An antibody Fv and its variants against a Prevotella phage integrase SAM-like domain-containing protein

The starting design was an antibody Fv that sat across several strands of its target, a phage integrase SAM-like domain-containing protein from Prevotella, and reached onto a neighbouring helix and loops. All structures and binding effects here were computed, and only experiments could confirm them.

Target: MSTTFKAVVYAHHKKADGTYNVKIRVTHNRQRRHIATNIFVTKEELTRGLKIKSAKVNDLLKKEITKYQEITATIPTAKASCMGVAEVVEYISNYERTHSVFNLDFIEFSRQITDEYIKAGRVGTAKSYECTIKALVRWLKREHLYINEIMVQFLTDFYLWINFYLCGIKHN

Starting design: VH: QITLKESGPTLVKPTQTLTLTCTFSGFSLTTEGVGISWIRQPPGKALEWLALIYYNDAKVNNPSLKSRLTVTKDTSKNQVVLTMTNMDPVDTATYYCARLNPGDLLDYWGQGTLVTVSS VL: DIQMTQSPSSLSTSVGDRVTITCRASQGVDNDLAWYQQKPGKAPKLLIYEAKFLQSGVASRFSGSGSGTDFTFTISSLQPEDVATYFCQQDDVLPWTFGQGTKLEIK

Backbone model:
């Protein structure tokens, strides 16, 4: 798959305040398109040839490019070979929108909710939540679970495990 | 169909000012990212980039010639004009205009016009 | 300014042969390297951009490779209509600069 990304500055992107908006140039399947960034550079941060010379800005742009490269790598190879550059850019945009939601630690948040129920005098409900959290942690063998890990297959696997676990626990 | 054509004098005397017009069709110089560039080629020598002008009137001249070059556009006429002052025999060349697409590539060129500078 | 140096300056070879032309930049230009074909009395025609991508309508026998400072242009099987001068150009840093050209002839 031959998709490339490069940070570029064009003379025609000069703003009224004298700064330049940095774009990320995307090349895919013989087509080029640009993604706007929120990064602006001053004339002092540019060479005469419009190359960005600030190490700090270049580091930020490298991180952004790495992110786009990682997102693009999630496209199946057969699908990517049939996509135009506009479809790649739209895929990146949609990916960022879908994954821009705060990536909440579900276990940490659930414990906070449990504590709030205890403070509100709802101890029975809190106990039920604590049992579920403990079972989840026991199954995962870790104390963190981010909400983007919770997919249909994840829930199915946990449901099957907890049924087995509960069948093994004696109510003696 | 995208086309570009250079027009202007074919013979210029030393010290005179050269004015060349690029007339194009099949695209508009109002499209974002689009531009026109001037390039010359002395007989038997490498191409030399001269100047560019974008849809929004942003301009860049080759620093080696920058005080001699002026580029203007008339979007309504689909024309770009290059003016080059103080011509010298070393400026004898074929002069081309070419389109800059939104990706900043010189994808369509005019046929060129030979300008000879001699006494 | 970035100096572009091509090798060889001229080349004579037979129809069907593989042709290789190199271009060296005096400093890195990433992948921002274009190849042009110019037939006698005609304007340059863009063949390859960003080192390796073929422009629309360009025959698949043309290819390019390389990055940074060292670039290669290849014709896999030379055809009679490929007689021309070939130029590289960097478009990474203004002013844009061109190689001196390689004149390709048959025989």
């Amino acid at each position: 798959m031959s998709t490339t990304f490069k940070a570029v500055v064009y003379a025609h992107h000069k703003k009224a305040d004298g700064t330049y908006n940095v774009k990320i140039r995307v090349t895919h399947n013989r087509q080029r398109r640009h993604i706007a960034t929120n990064i602006f550079v001053t004339k002092e941060e540019l060479t005469r040839g419009l190359k960005i010379k600030s190490a700090k800005v270049n580091d930020l742009l490298k991180k952004e490019i790495t992110k786009y490269q990682e997102i693009t790598a999630t496209i199946p190879t057969a699908k990517a070979s049939c996509m135009g550059v506009a479809e790649v850019v739209e895929y990146i945009s949609n990916y960022e929108r879908t994954h821009s939601v705060f990536n909440l630690d579900f276990i940490e948040f659930s414990r906070q909710i449990t504590d709030e129920y205890i403070k509100a005098g709802r101890v029975g409900t809190a106990k039920s939540y604590e049992c579920t959290i403990k079972a989840l942690v026991r199954w995962l063998k870790r104390e963190h679970l981010y909400i983007n890990e919770i997919m249909v297959q994840f829930l199915t696997d946990f449901y099957l495990w907890i049924n087995f676990y509960l069948c093994g626990i004696k109510h003696n | 169909q995208i086309t570009l054509k250079e027009s202007g004098p074919t013979l210029v005397k030393p010290t005179q000012t050269l004015t060349l017009t690029c007339t194009f069709s099949g695209f508009s110089l109002t499209t974002e990212g689009v531009g026109i560039s001037w390039i010359r080629q002395p007989p038997g020598k490498a191409l030399e980039w001269l100047a560019l002008i974008y849809y929004n009137d942003a301009k860049v001249n080759n620093p080696s010639l920058k005080s001699r070059l002026t580029v203007t556009k008339d979007t309504s006429k689909n024309q770009v004009v290059l003016t080059m002052t103080n011509m010298d025999p070393v400026d004898t060349a074929t002069y081309y205009c070419a389109r800059l697409n939104p990706g900043d590539l010189l994808d369509y060129w005019g046929q060129g016009t030979l300008v000879t500078v001699s006494s | 300014d970035i100096q572009m140096t091509q090798s060889p300056s001229s080349l004579s070879t037979s129809v069907g042969d593989r042709v290789t032309i190199t271009c060296r930049a005096s400093q890195g230009v990433d992948n921002d390297l274009a190849w042009y074909q110019q037939k006698p009395g005609k304007a340059p025609k863009l063949l390859i951009y960003e080192a390796k991508f073929l422009q629309s309508g360009v025959a698949s026998r043309f290819s390019g490779s390389g990055s940074g400072t060292d670039f290669t242009f290849t014709i896999s099987s030379l055809q009679p209509e490929d007689v021309a001068t070939y130029f590289c150009q960097q478009d990474d840093v203004l002013p844009w600069t061109f190689g001196q050209g390689t004149k390709l002839e048959i025989k």

Binder residues carry H: for the heavy chain or L: for the light chain, and residues without a prefix belong to the target. Numbering runs sequentially along each chain rather than by an antibody scheme.

The light chain faced a positively charged patch, where L:D30, L:D32, L:E50 and L:D92 formed a network of salt bridges with K6, R25, R32 and K51. CDR-H2 gathered around H12 on the helix, while CDR-H3 lay against Y10 and R32. Each step edited the running best, which was at first this design.

Step 1 made L:D30Y, which, assessed against the target, gave a predicted loss in affinity. This CDR-L1 aspartate had formed salt bridges with K6 and K51, which a neutral tyrosine could not replace. The variant could not be placed reliably on the target, so its new contacts were unknown. The aspartate stayed.

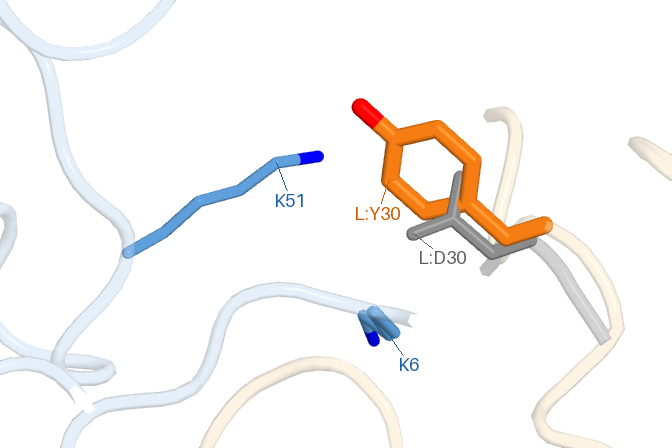
L:D30Y is shown with K6 and K51, with the old side chain in gray, the new one in orange and target residues in blue. These views use one predicted model apiece and draw its polar contacts as dashes; the text follows the consensus of the predictions, so the two can differ.

In step 2, L:F53I seemed to leave predicted affinity higher. The CDR-L2 phenylalanine had rested against T27 on a strand, whereas isoleucine lay against R30 in a loop. The smaller, branched side chain may have fitted well along the arginine's hydrocarbon stem, enough to outweigh a lost hydrogen bond from L:K52 to S2. The edit was carried forward.

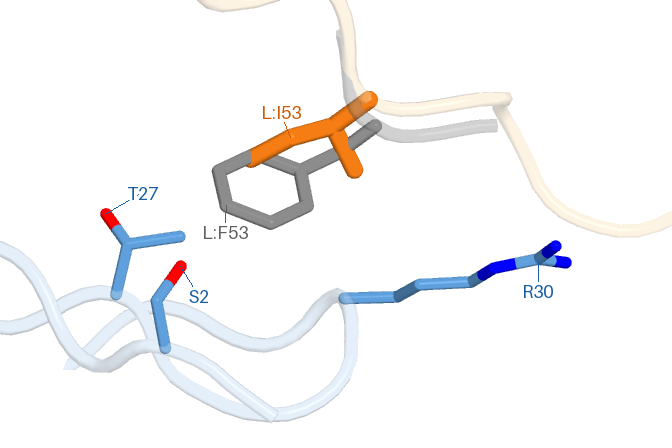
L:F53I is shown with target residues S2, T27 and R30.

Modelling L:D32Y in step 3 suggested much poorer binding. In CDR-L1, the aspartate had nestled against K6 and paired its charge with both K6 and R25. No trustworthy pose emerged for the variant, but a bulky neutral ring would plausibly crowd these strand residues while depriving them of a countercharge. The edit was dropped.

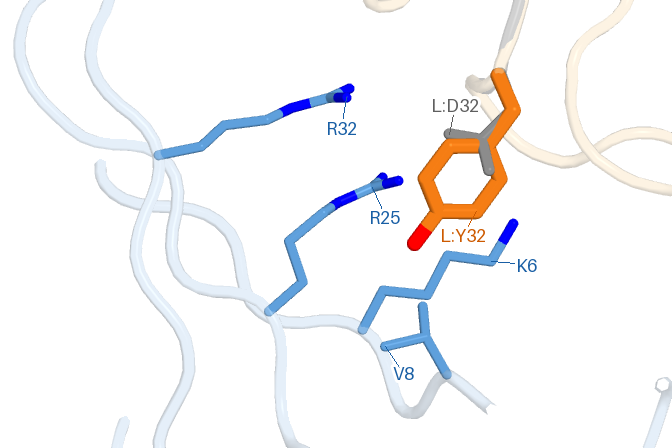
L:D32Y, laid onto the earlier design's pose, is shown with K6, V8, R25 and R32.

What L:E50F did in step 4, relative to the running best, was reduce predicted binding sharply. This CDR-L2 glutamate had hydrogen-bonded to T4 and T27 and formed salt bridges with R25 and R32. Phenylalanine could supply neither kind of bond, which probably explained the loss, although the variant's position on the target was uncertain. Glutamate was retained.

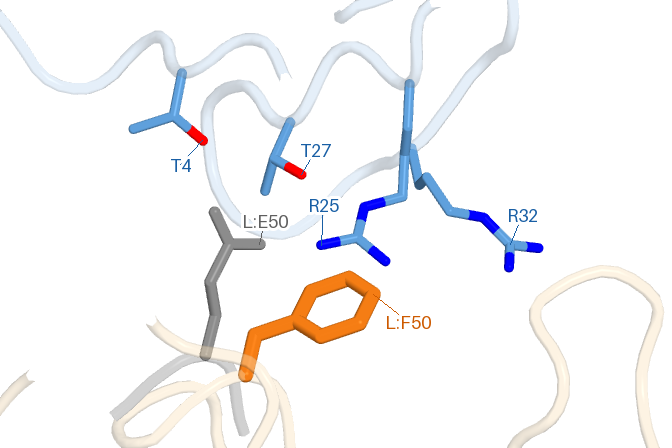
L:E50F is shown with target residues T4, R25, T27 and R32.

In step 5, the L:V93D variant was predicted to be a better binder than the running best. Valine and aspartate both lay against K51 from CDR-L3. No new salt bridge appeared, so the benefit may have come from general attraction to the basic surface. The edit was kept, even though L:D30 lost its salt bridge to K51, and L:L94 lost a backbone hydrogen bond to G49 and its contact with target L50.

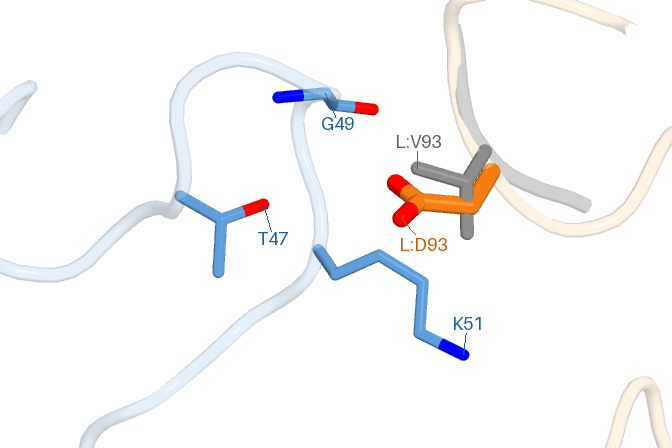
L:V93D is shown with target residues T47, G49 and K51.

Step 6 made H:L105W, which gave a large computed loss in affinity. The CDR-H3 leucine had leaned on R32, an arginine also held by H:G103 and L:E50. Tryptophan may have been too large for this junction between the chains, though there was no dependable pose to check that against. Leucine stayed.

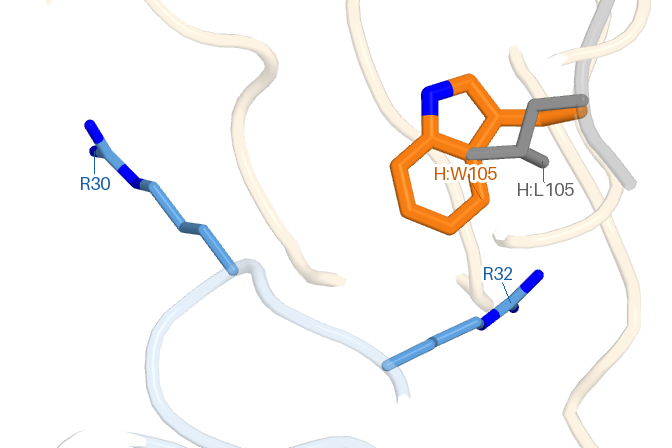
H:L105W is shown with target residues R30 and R32.

In step 7, H:N56D appeared to leave predicted affinity far lower. The CDR-H2 asparagine had touched H12 and hydrogen-bonded to its backbone, and aspartate kept the contact but lost the bond. The two side chains are nearly the same shape, but only the amide normally donates hydrogen bonds, so a donor was probably needed here. The edit was set aside.

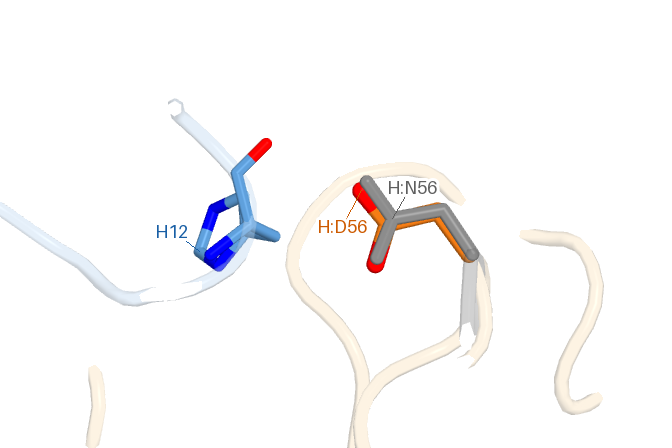
H:N56D is shown with target residue H12.

Step 8 combined H:D104Q with L:D32E, and modelling suggested better binding. In CDR-H3, glutamine lay against Y10 as aspartate had, but without the charge. In CDR-L1, the longer glutamate still touched K6 and paired with R25, but gave up the salt bridge to K6. This step alone could not assign the gain to either edit, and both were carried forward.

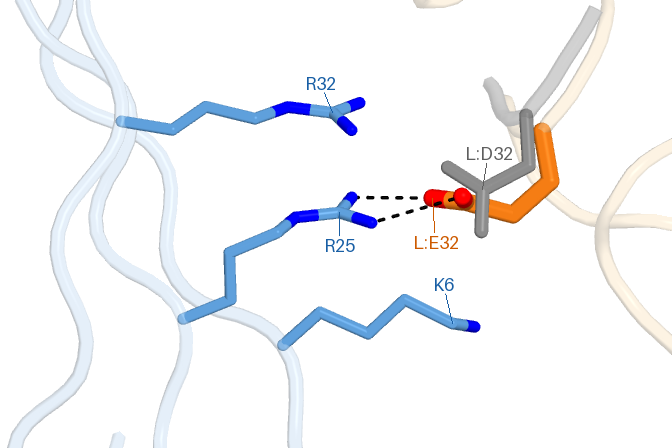
L:D32E is shown with target residues K6, R25 and R32.

The effect of H:G33V in step 9 was to reduce predicted binding greatly. Glycine and valine alike only grazed H12, while elsewhere L:E50 gained contact with R25 and L:D92 stopped packing against K51. These shifts did not readily explain so large a loss. CDR-H1 may have needed glycine's small size or backbone freedom, and the glycine was kept.

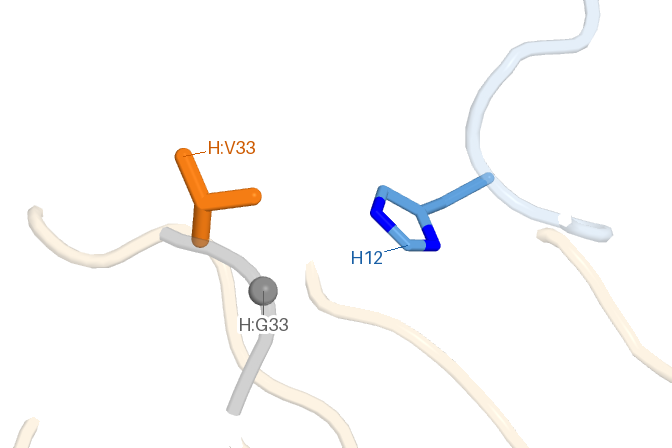
H:G33V is shown with target residue H12.

In step 10, the L:D30N variant was predicted to be a worse binder than the running best. The salt bridge to K6 gave way to a marginal contact, and L:D92 no longer rested against K51. Because asparagine preserved the size of aspartate, this pointed to charge more clearly than the tyrosine of step 1 had. The edit was discarded.

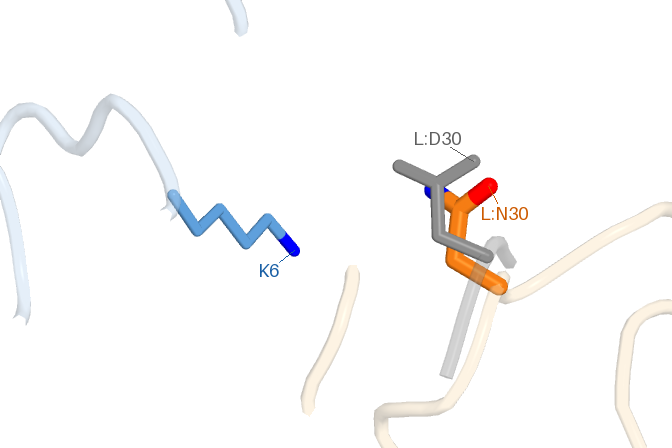
L:D30N is shown with target residue K6.

Step 11 made H:Q104N, which gave a computed gain in affinity and became the running best. Both amides lay against Y10, so the contacts did not account for the difference. Asparagine, shorter by a methylene group, may have fitted more easily or had less flexibility to lose on binding. It restored the length of the original aspartate without its charge.

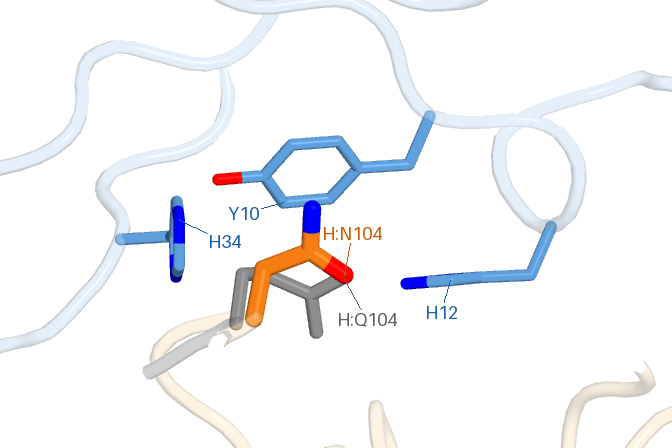
H:Q104N is shown with target residues Y10, H12 and H34.

In step 12, L:D30E seemed to leave predicted affinity about where it was. Glutamate preserved the salt bridge to K6. Taken with tyrosine and asparagine, this suggested that a negative charge mattered more here than exact reach. The running best kept its aspartate.

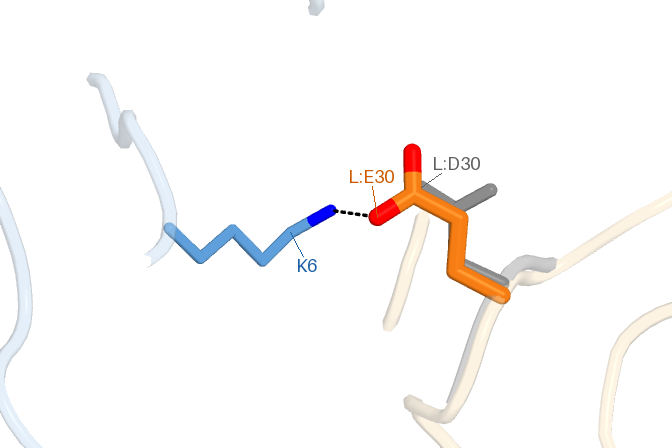
L:D30E is shown with target residue K6.

Modelling L:L94D in step 13 suggested poorer binding. Both side chains lay against G49 in a target loop, and although L:E32 gained a salt bridge to K6, L:D92 lost its packing against K51. Glycine offered no countercharge, so a nonpolar residue probably suited this CDR-L3 position better, and another acid beside L:D92 and L:D93 may have added repulsion. Leucine was retained.

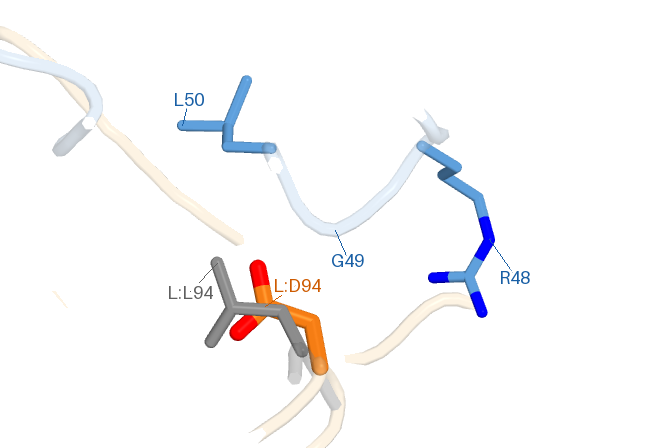
L:L94D is shown with target residues R48, G49 and L50.

What H:G103Y did to predicted binding in step 14 was reduce it. The CDR-H3 glycine had hydrogen-bonded to R32 through its own backbone. Tyrosine spread across R25, R32, R33 and H34 and bonded to the backbone of R32, while L:E50 gained contact with R25. However, the H:E32 salt bridge to K23, the H:L105 contact with R32 and the L:E50 hydrogen bond to T4 all disappeared. The ring apparently disturbed more than it contributed, and glycine stayed.

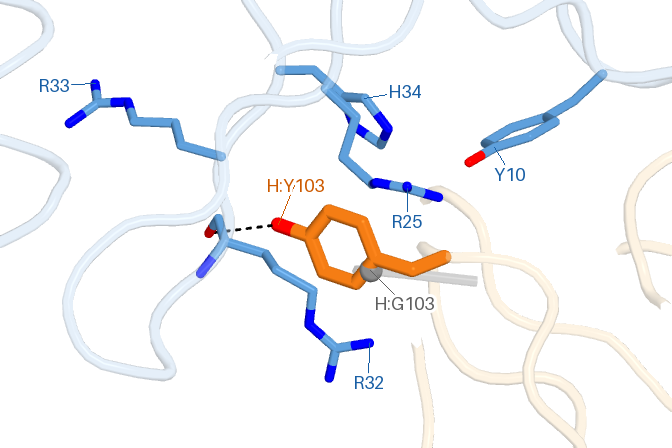
H:G103Y is shown with target residues Y10, R25, R32, R33 and H34.

In step 15, the L:E32D variant was predicted to be about as good a binder as the running best. Aspartate kept the salt bridge to R25 and recovered the one to K6, while L:Y49 lost contact with R32. Either acid therefore seemed acceptable, hinting that the gain in step 8 came from H:D104Q, although that position had since changed again. Glutamate remained.

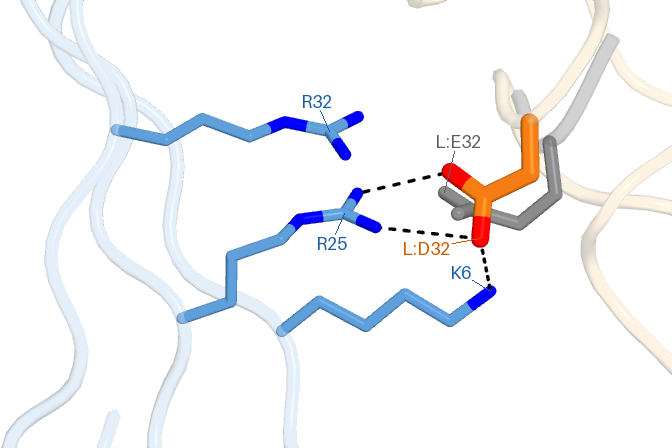
L:E32D is shown with target residues K6, R25 and R32.

The best design overall was the one from step 11, which was predicted to bind far better than the start and had a confidently modelled interface. Its net edits were H:D104N, L:D32E, L:F53I and L:V93D.

Final design: VH: QITLKESGPTLVKPTQTLTLTCTFSGFSLTTEGVGISWIRQPPGKALEWLALIYYNDAKVNNPSLKSRLTVTKDTSKNQVVLTMTNMDPVDTATYYCARLNPGNLLDYWGQGTLVTVSS VL: DIQMTQSPSSLSTSVGDRVTITCRASQGVDNELAWYQQKPGKAPKLLIYEAKILQSGVASRFSGSGSGTDFTFTISSLQPEDVATYFCQQDDDLPWTFGQGTKLEIK

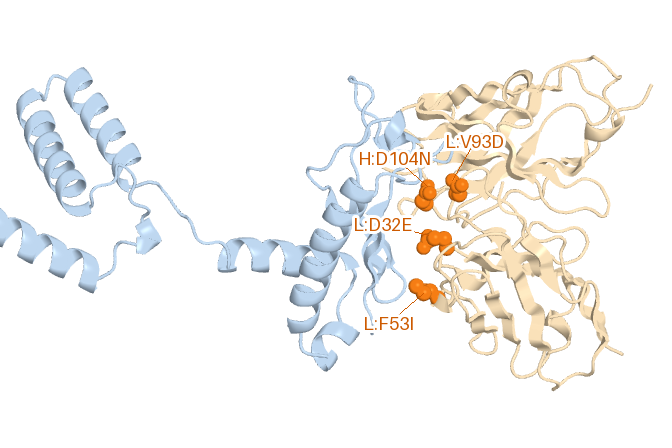
The whole final complex is shown with the target in pale blue, the binder in pale orange and the side chains that differ from the start as orange spheres.

Against this target, the predictions favored an acidic light-chain surface facing K6, R25, R32 and K51. That meant glutamate at L:50, either acid at L:30 and L:32, and aspartate at L:93 beside the unedited L:D92. They favored moderately sized aliphatic side chains at L:53, L:94 and H:105, against R30, G49 and R32 respectively. Asparagine was preferred at H:56, where it bonded to the backbone of H12, and at H:104, beside Y10, while glycine was best left at H:33 and H:103.

The predictions disfavored replacing the salt-bridging acids with neutral residues and putting large aromatic rings near R32, even when a ring made new contacts. They also disfavored adding negative charge indiscriminately: acids suited positions facing lysine or arginine, but fared worse against the backbone of H12 or against G49.